# Point mutations in a minibinder against ImmR

The target was the HTH-type transcriptional regulator ImmR.

Target sequence: MGVSSEMRVSLELARELKGLKQSEAAQKIGVSTDTLGNYERGKSYPDIPILRKIESVYGVPYDRLIFLSLDFGLTEKRTEKPERKSS

Starting binder sequence: PPINLLYLFRAGKISRKEAIRRLMNRLINMSKSELERDMRQFLRDFEKAKDGMDPGQKYLFLEFVQMYEFFIFEKSQ

Co-folded model of the target and the binder:
């Protein structure tokens, strides 16, 4: 049972740490290079089968991958929809 | 020191990819305790300099922190 820090890494950085070019990683994952680039820039989000391939190719659990929005700031959370608890 | 990579990047002397590659080469052979100490020093350096950093440098800083945490995670396995 791995008790580790709250390690998190962006998709692009995880690829670069494995020494893979976008084209090489895209081929291993089974998507086009443009599609992988869009995932890395936060323009689209991979479906679950693709997440599994990414996890396998990069050796990083998918819940440790950060998928960035298009803005450059520290996005503390990409809240998909508002959650209202009365306030 | 990793803060200098942010300055070199801002000056156009190295690309983002080159900055990441240089930091990776620095960190890959460090022990967990060395990584934690190096990360703390980097965070202190950035805190002192952050008001003068541009958005590209701030983003690269986040990537550097992610790299430290990645290698600390690897050394914890």

All structures here were predicted, and every statement about binding was inferred from them rather than measured.

## 1. I20T

The first mutation, I20T, altered a residue in binder helix 2 that lay against target L13. The mutant ranked lower than the starting sequence, which remained the parent. It could not be placed reliably on the target, but threonine, being smaller and more polar, probably covered the leucine less well.

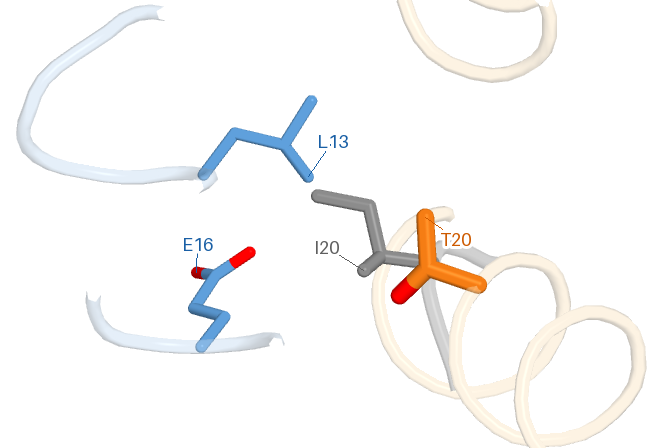
I20T is shown with the old side chain in gray, the new one in orange, and target L13 and E16 in blue. Dashes in these pictures mark polar contacts in a single prediction; the text counts only contacts that most of the models share.

## 2. M24R

M24R replaced a helix 2 methionine that rested on target L17. The mutation was predicted to stabilize the complex and entered the parent sequence. Arginine kept the L17 contact, hydrogen-bonded to that residue's backbone and reached target G19. Elsewhere, binder I20 gained target E16, while binder Q66 lost its contact with target V9 and its hydrogen bond to the S10 backbone. Arginine likely helped by combining a long nonpolar stem with a hydrogen-bonding tip.

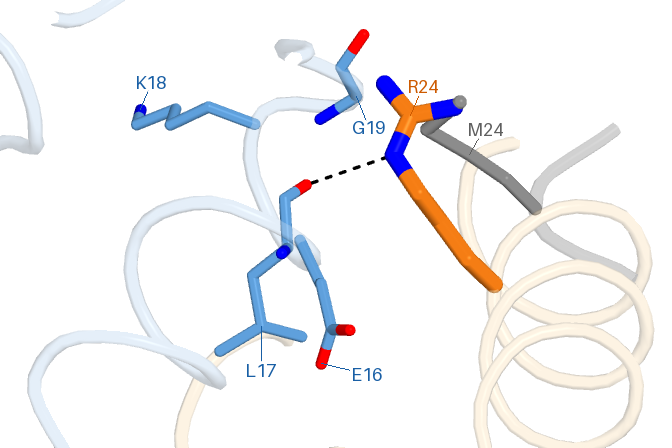
M24R is shown beside target E16, L17, K18 and G19.

## 3. E69V

In binder helix 4, E69V changed a glutamate that touched target V3 and M7. This mutant ranked far lower than the parent sequence and was dropped. Its binding mode was uncertain. A short, β-branched valine may have lacked the necessary reach or suited the helix poorly.

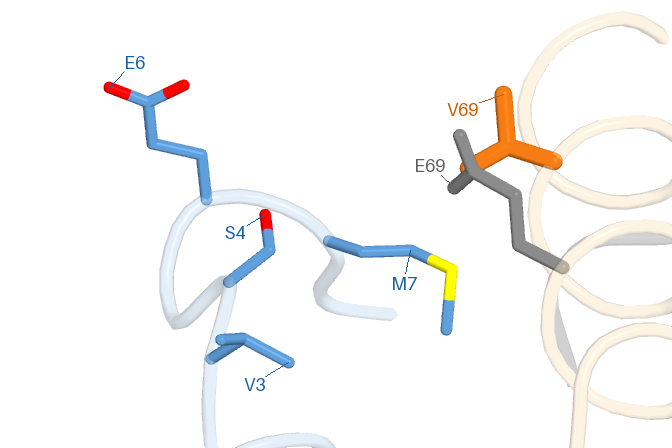
E69V appears with target V3, S4, E6 and M7.

## 4. R24W

R24W exchanged the binder arginine that contacted target L17 and G19. The change was expected to hurt severely, so arginine stayed. No dependable arrangement of the complex emerged. The rigid, bulky indole presumably could not follow arginine's path to the L17 backbone.

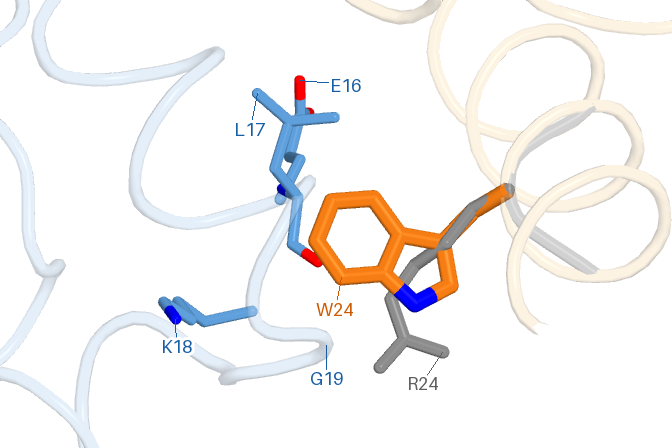
R24W is laid onto the parent's pose, near target E16, L17, K18 and G19.

## 5. F73W

F73W enlarged a helix 4 residue that had no consistent target contact in the parent sequence. The mutant ranked far higher and became the new parent. Tryptophan lay against target M7, P61 and R64, suggesting that its larger ring system spanned a surface that phenylalanine could not.

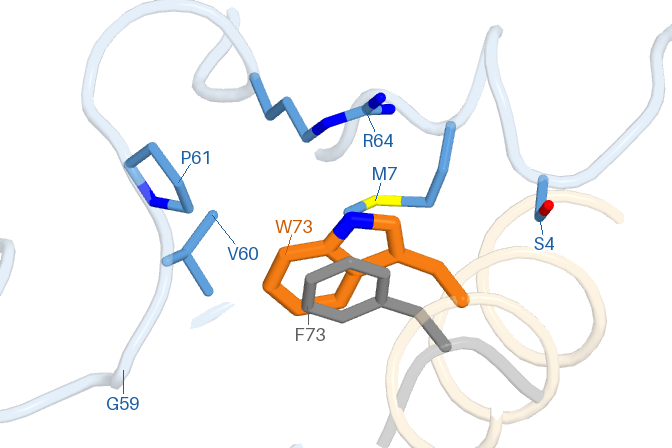
F73W is drawn with target residues including M7, P61 and R64.

## 6. Q66Y

Q66Y replaced a helix 4 glutamine that only grazed target R8, V9, L13 and I66. It was predicted to destabilize the complex greatly and was not kept. The mutant's position on the target was unresolved, though a stiff aromatic ring may have been hard to accommodate here.

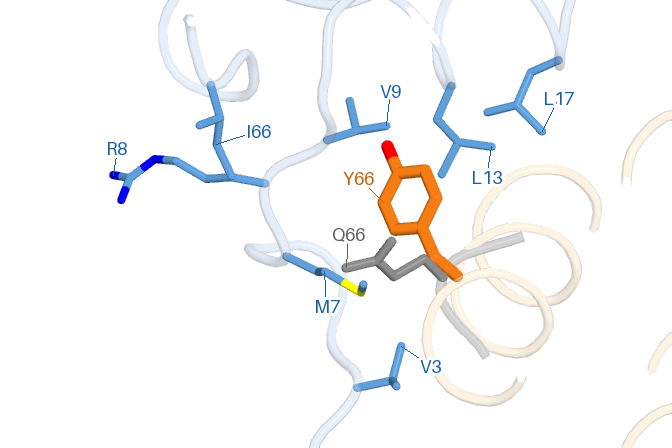
Q66Y is shown among target residues including R8, V9, L13 and I66.

## 7. E69R

E69R reversed the charge of binder E69, which at this stage contacted target M7. The ranking hardly moved, and glutamate was retained. Arginine touched target V3 and M7 as the binder shifted. Binder Q66 gained a hydrogen bond to the target R8 backbone, and binder R16 was no longer close to the like charge of target K81. Taken with E69V, this suggested that a long, polar side chain mattered more than the sign of its charge.

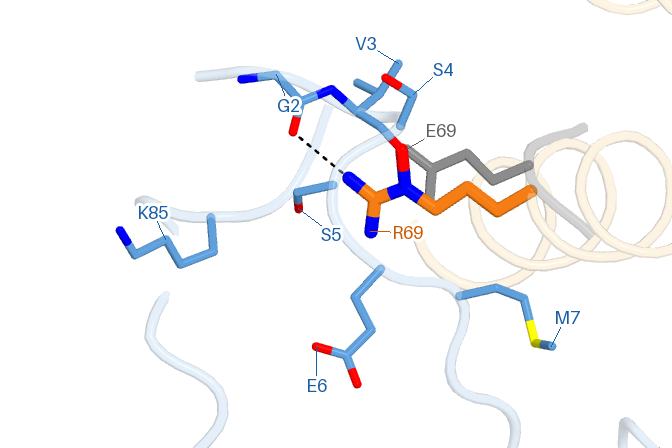
E69R appears with target residues including V3, E6 and M7.

## 8. R40Q

R40Q neutralized a helix 3 arginine that had no regular partner on the target. The mutation was expected neither to help nor to hurt and was left out. Glutamine merely brushed target M1, consistent with a position outside the main interface.

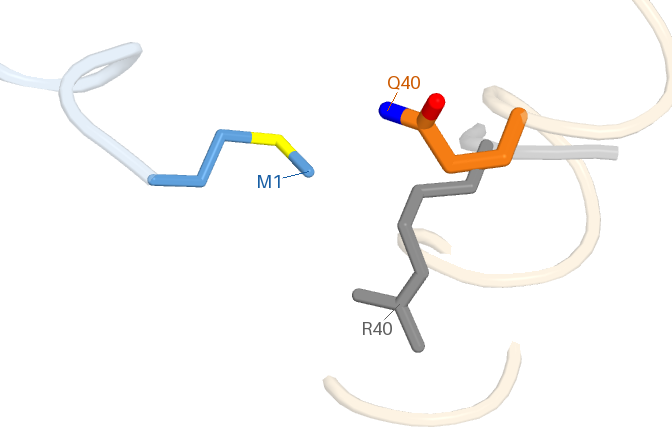
R40Q is shown with target M1.

## 9. Q66M

Q66M put methionine at the binder position loosely bordered by target R8, V9, L13 and I66. The mutant ranked much lower, leaving the parent sequence unchanged. Methionine settled against target V9 and L13, but binder R24 lost target G19, and binder Y59 and R16 both parted from target K81. Since tyrosine also fared badly, glutamine's polar amide may have suited this site better than a more hydrophobic group.

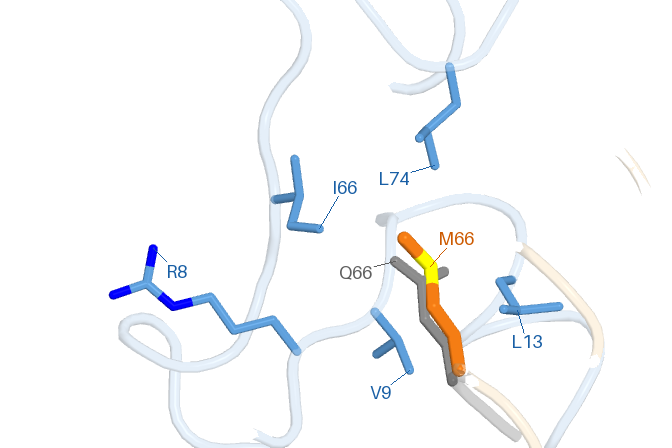
Q66M is drawn with target R8, V9, L13, I66 and L74.

## 10. R16N

R16N shortened a helix 2 residue that formed salt bridges with target E12 and E16 while lying near target K81. A large destabilization was predicted, and arginine was kept. Asparagine made neither salt bridge and touched target R84 instead. Pairing with the two glutamates apparently outweighed any repulsion from the lysine.

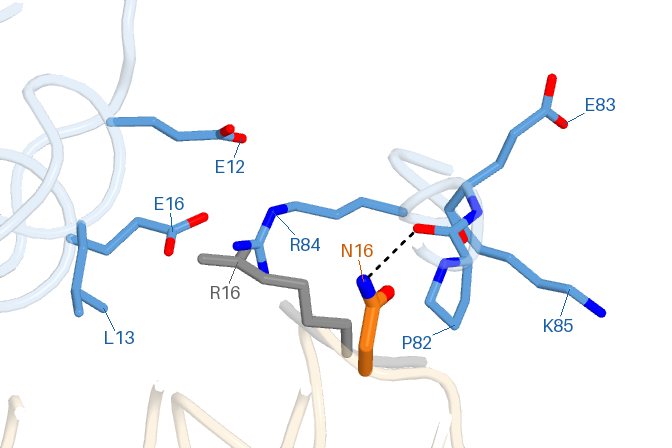
R16N appears with target residues including E12, E16 and R84.

## 11. M67A

M67A trimmed a helix 4 methionine that leaned on target L13 and L17. This mutant ranked higher and became the parent sequence. Alanine kept only the L17 contact, but binder F70 gained target V9 and K18. Removing bulk may have let this neighboring ring sit more fully against the target.

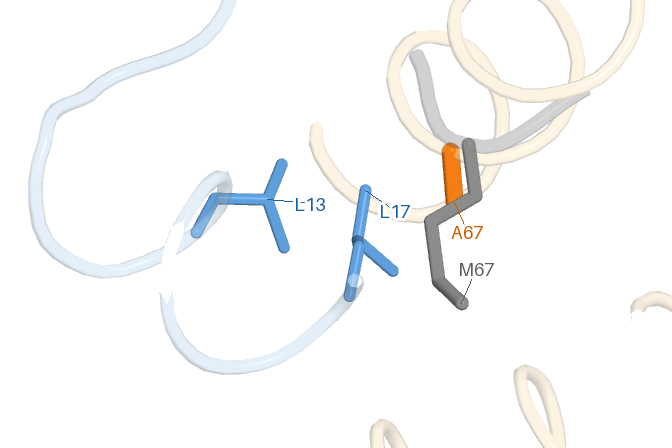
M67A is shown beside target L13 and L17.

## 12. K17H

K17H changed a lysine in binder helix 2 that made only glancing contact with target E16. Predicted stability was about the same, so lysine remained. Histidine lay against E16 and hydrogen-bonded to it, a gain perhaps offset by the loss of positive charge near the glutamate.

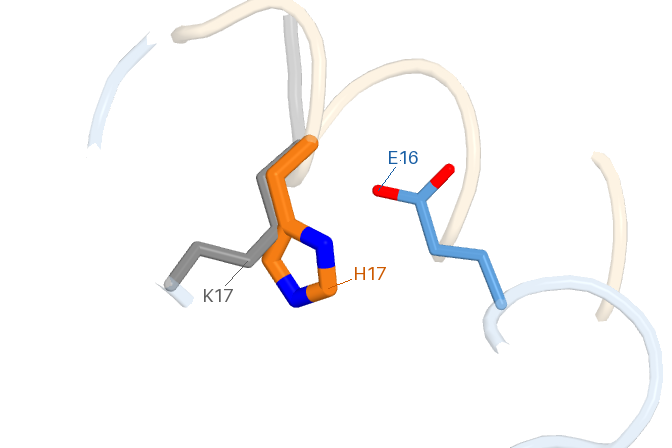
K17H is drawn with target E16.

## 13. Y59Q

Y59Q removed a helix 4 aromatic ring that rested on target K81 and P82. The mutant ranked about level with the parent sequence and was not adopted. Glutamine held neither contact, implying that this part of the target loop contributed little.

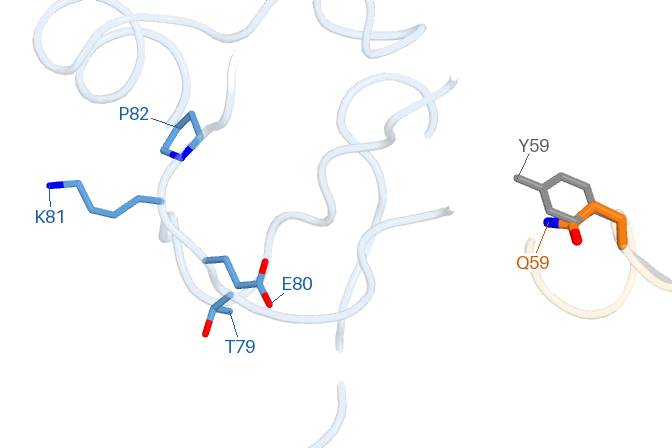
Y59Q appears with target T79, E80, K81 and P82.

## 14. W73Q

W73Q replaced the binder tryptophan, which by then touched target S4, M7, P61 and R64. The mutation was expected to hurt greatly, and tryptophan stayed. Glutamine made only faint contact with M7. Both it and phenylalanine ranked far below tryptophan, pointing to a need for a broad ring surface.

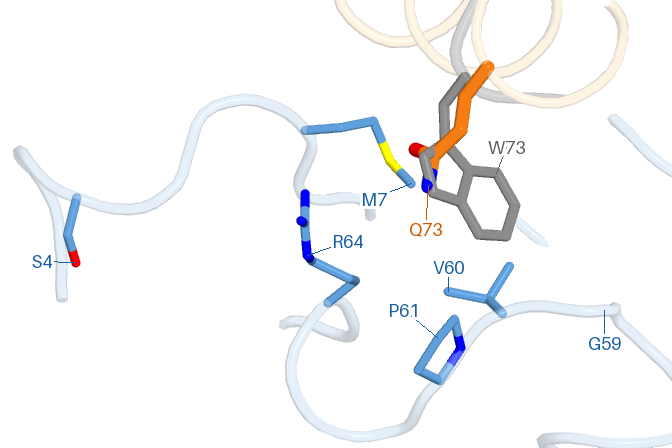
W73Q is shown with target residues including S4, M7, P61 and R64.

## 15. K32E

K32E reversed the charge of a helix 3 lysine that touched target M1. The ranking was essentially unchanged, and the parent sequence stood. Glutamate lost the contact, which probably mattered little because chain ends are often mobile.

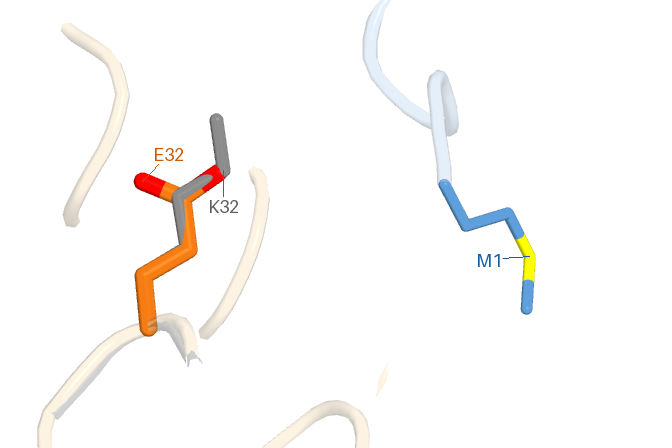
K32E is drawn with target M1.

## 16. F9E

F9E introduced a charge into binder helix 1, where phenylalanine had no persistent target contact. No appreciable effect on the complex was predicted, and the mutation was set aside. Glutamate also found no lasting partner. Binder W73 lost target S4, apparently a dispensable contact.

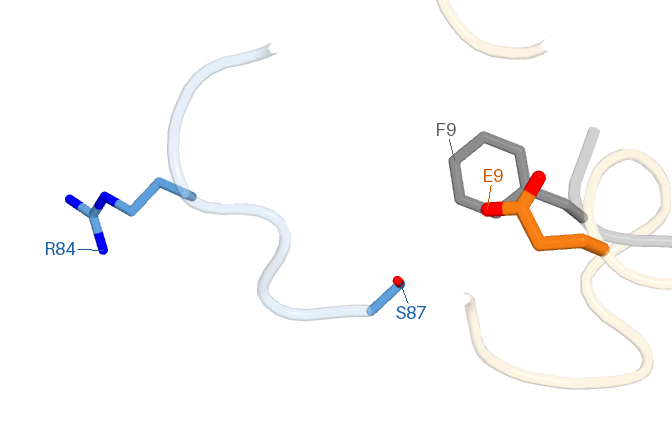
F9E appears with target R84 and S87.

## 17. F70M

F70M altered a helix 4 residue nestled among target M7, V9, L17, K18 and V60. The mutant ranked lower, so phenylalanine was retained. Methionine kept V9, L17 and V60 and added target A14, but lost M7 and K18. A narrow, flexible chain likely filled this largely nonpolar patch less well than a flat ring.

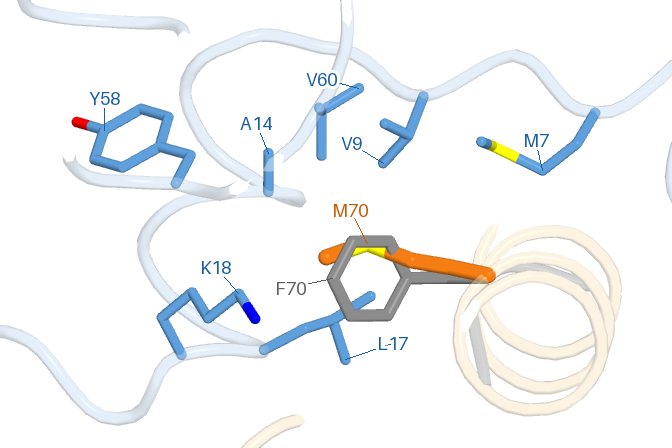
F70M is shown among target M7, V9, A14, L17, K18, Y58 and V60.

## 18. K32L

K32L placed a nonpolar residue at the binder position that contacted target M1. It was expected to make little difference and was not carried forward. Leucine lost the contact, as glutamate had, again suggesting that the complex did not depend on it.

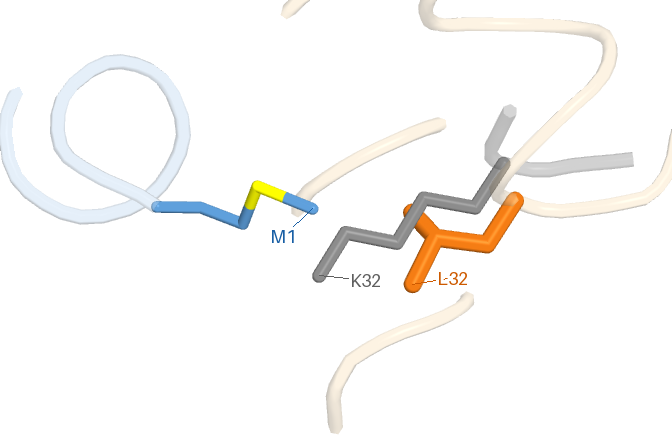
K32L is drawn with target M1.

## The final design and what the target favors

The best design carried M24R+M67A+F73W. It ranked far higher than the starting sequence, and its interface was predicted with confidence.

Final binder sequence: PPINLLYLFRAGKISRKEAIRRLRNRLINMSKSELERDMRQFLRDFEKAKDGMDPGQKYLFLEFVQAYEFFIWEKSQ

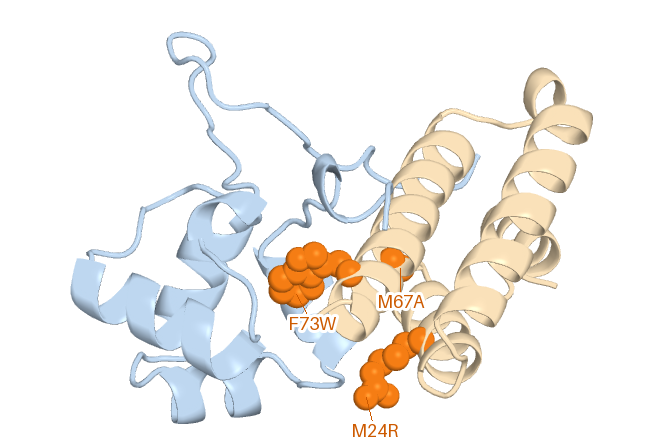
The final complex is shown with the target in pale blue, the binder in pale orange and the side chains of M24R+M67A+F73W as orange spheres.

Binder helices 2 and 4 carried the modelled interface. On helix 2, the predictions favored arginine at 16 to pair with target E12 and E16, a nonpolar isoleucine at 20 against target L13, and arginine at 24 to reach the target L17 backbone. On helix 4, they favored glutamine at 66, a small alanine at 67 and a long polar residue of either charge at 69. Aromatic rings were preferred farther along, with phenylalanine at 70 against target V9, L17 and V60, and tryptophan at 73 across target M7, P61 and R64. Binder F71 also touched target L17, and binder E74 formed a salt bridge with target K18, though neither was varied.

Binder positions 9, 17, 32, 40 and 59 tolerated the mutations tried. The predictions argued against shortening binder R16, placing threonine at 20 or tryptophan at 24, making 66 more hydrophobic, putting valine at 69, or giving up the rings at 70 and 73.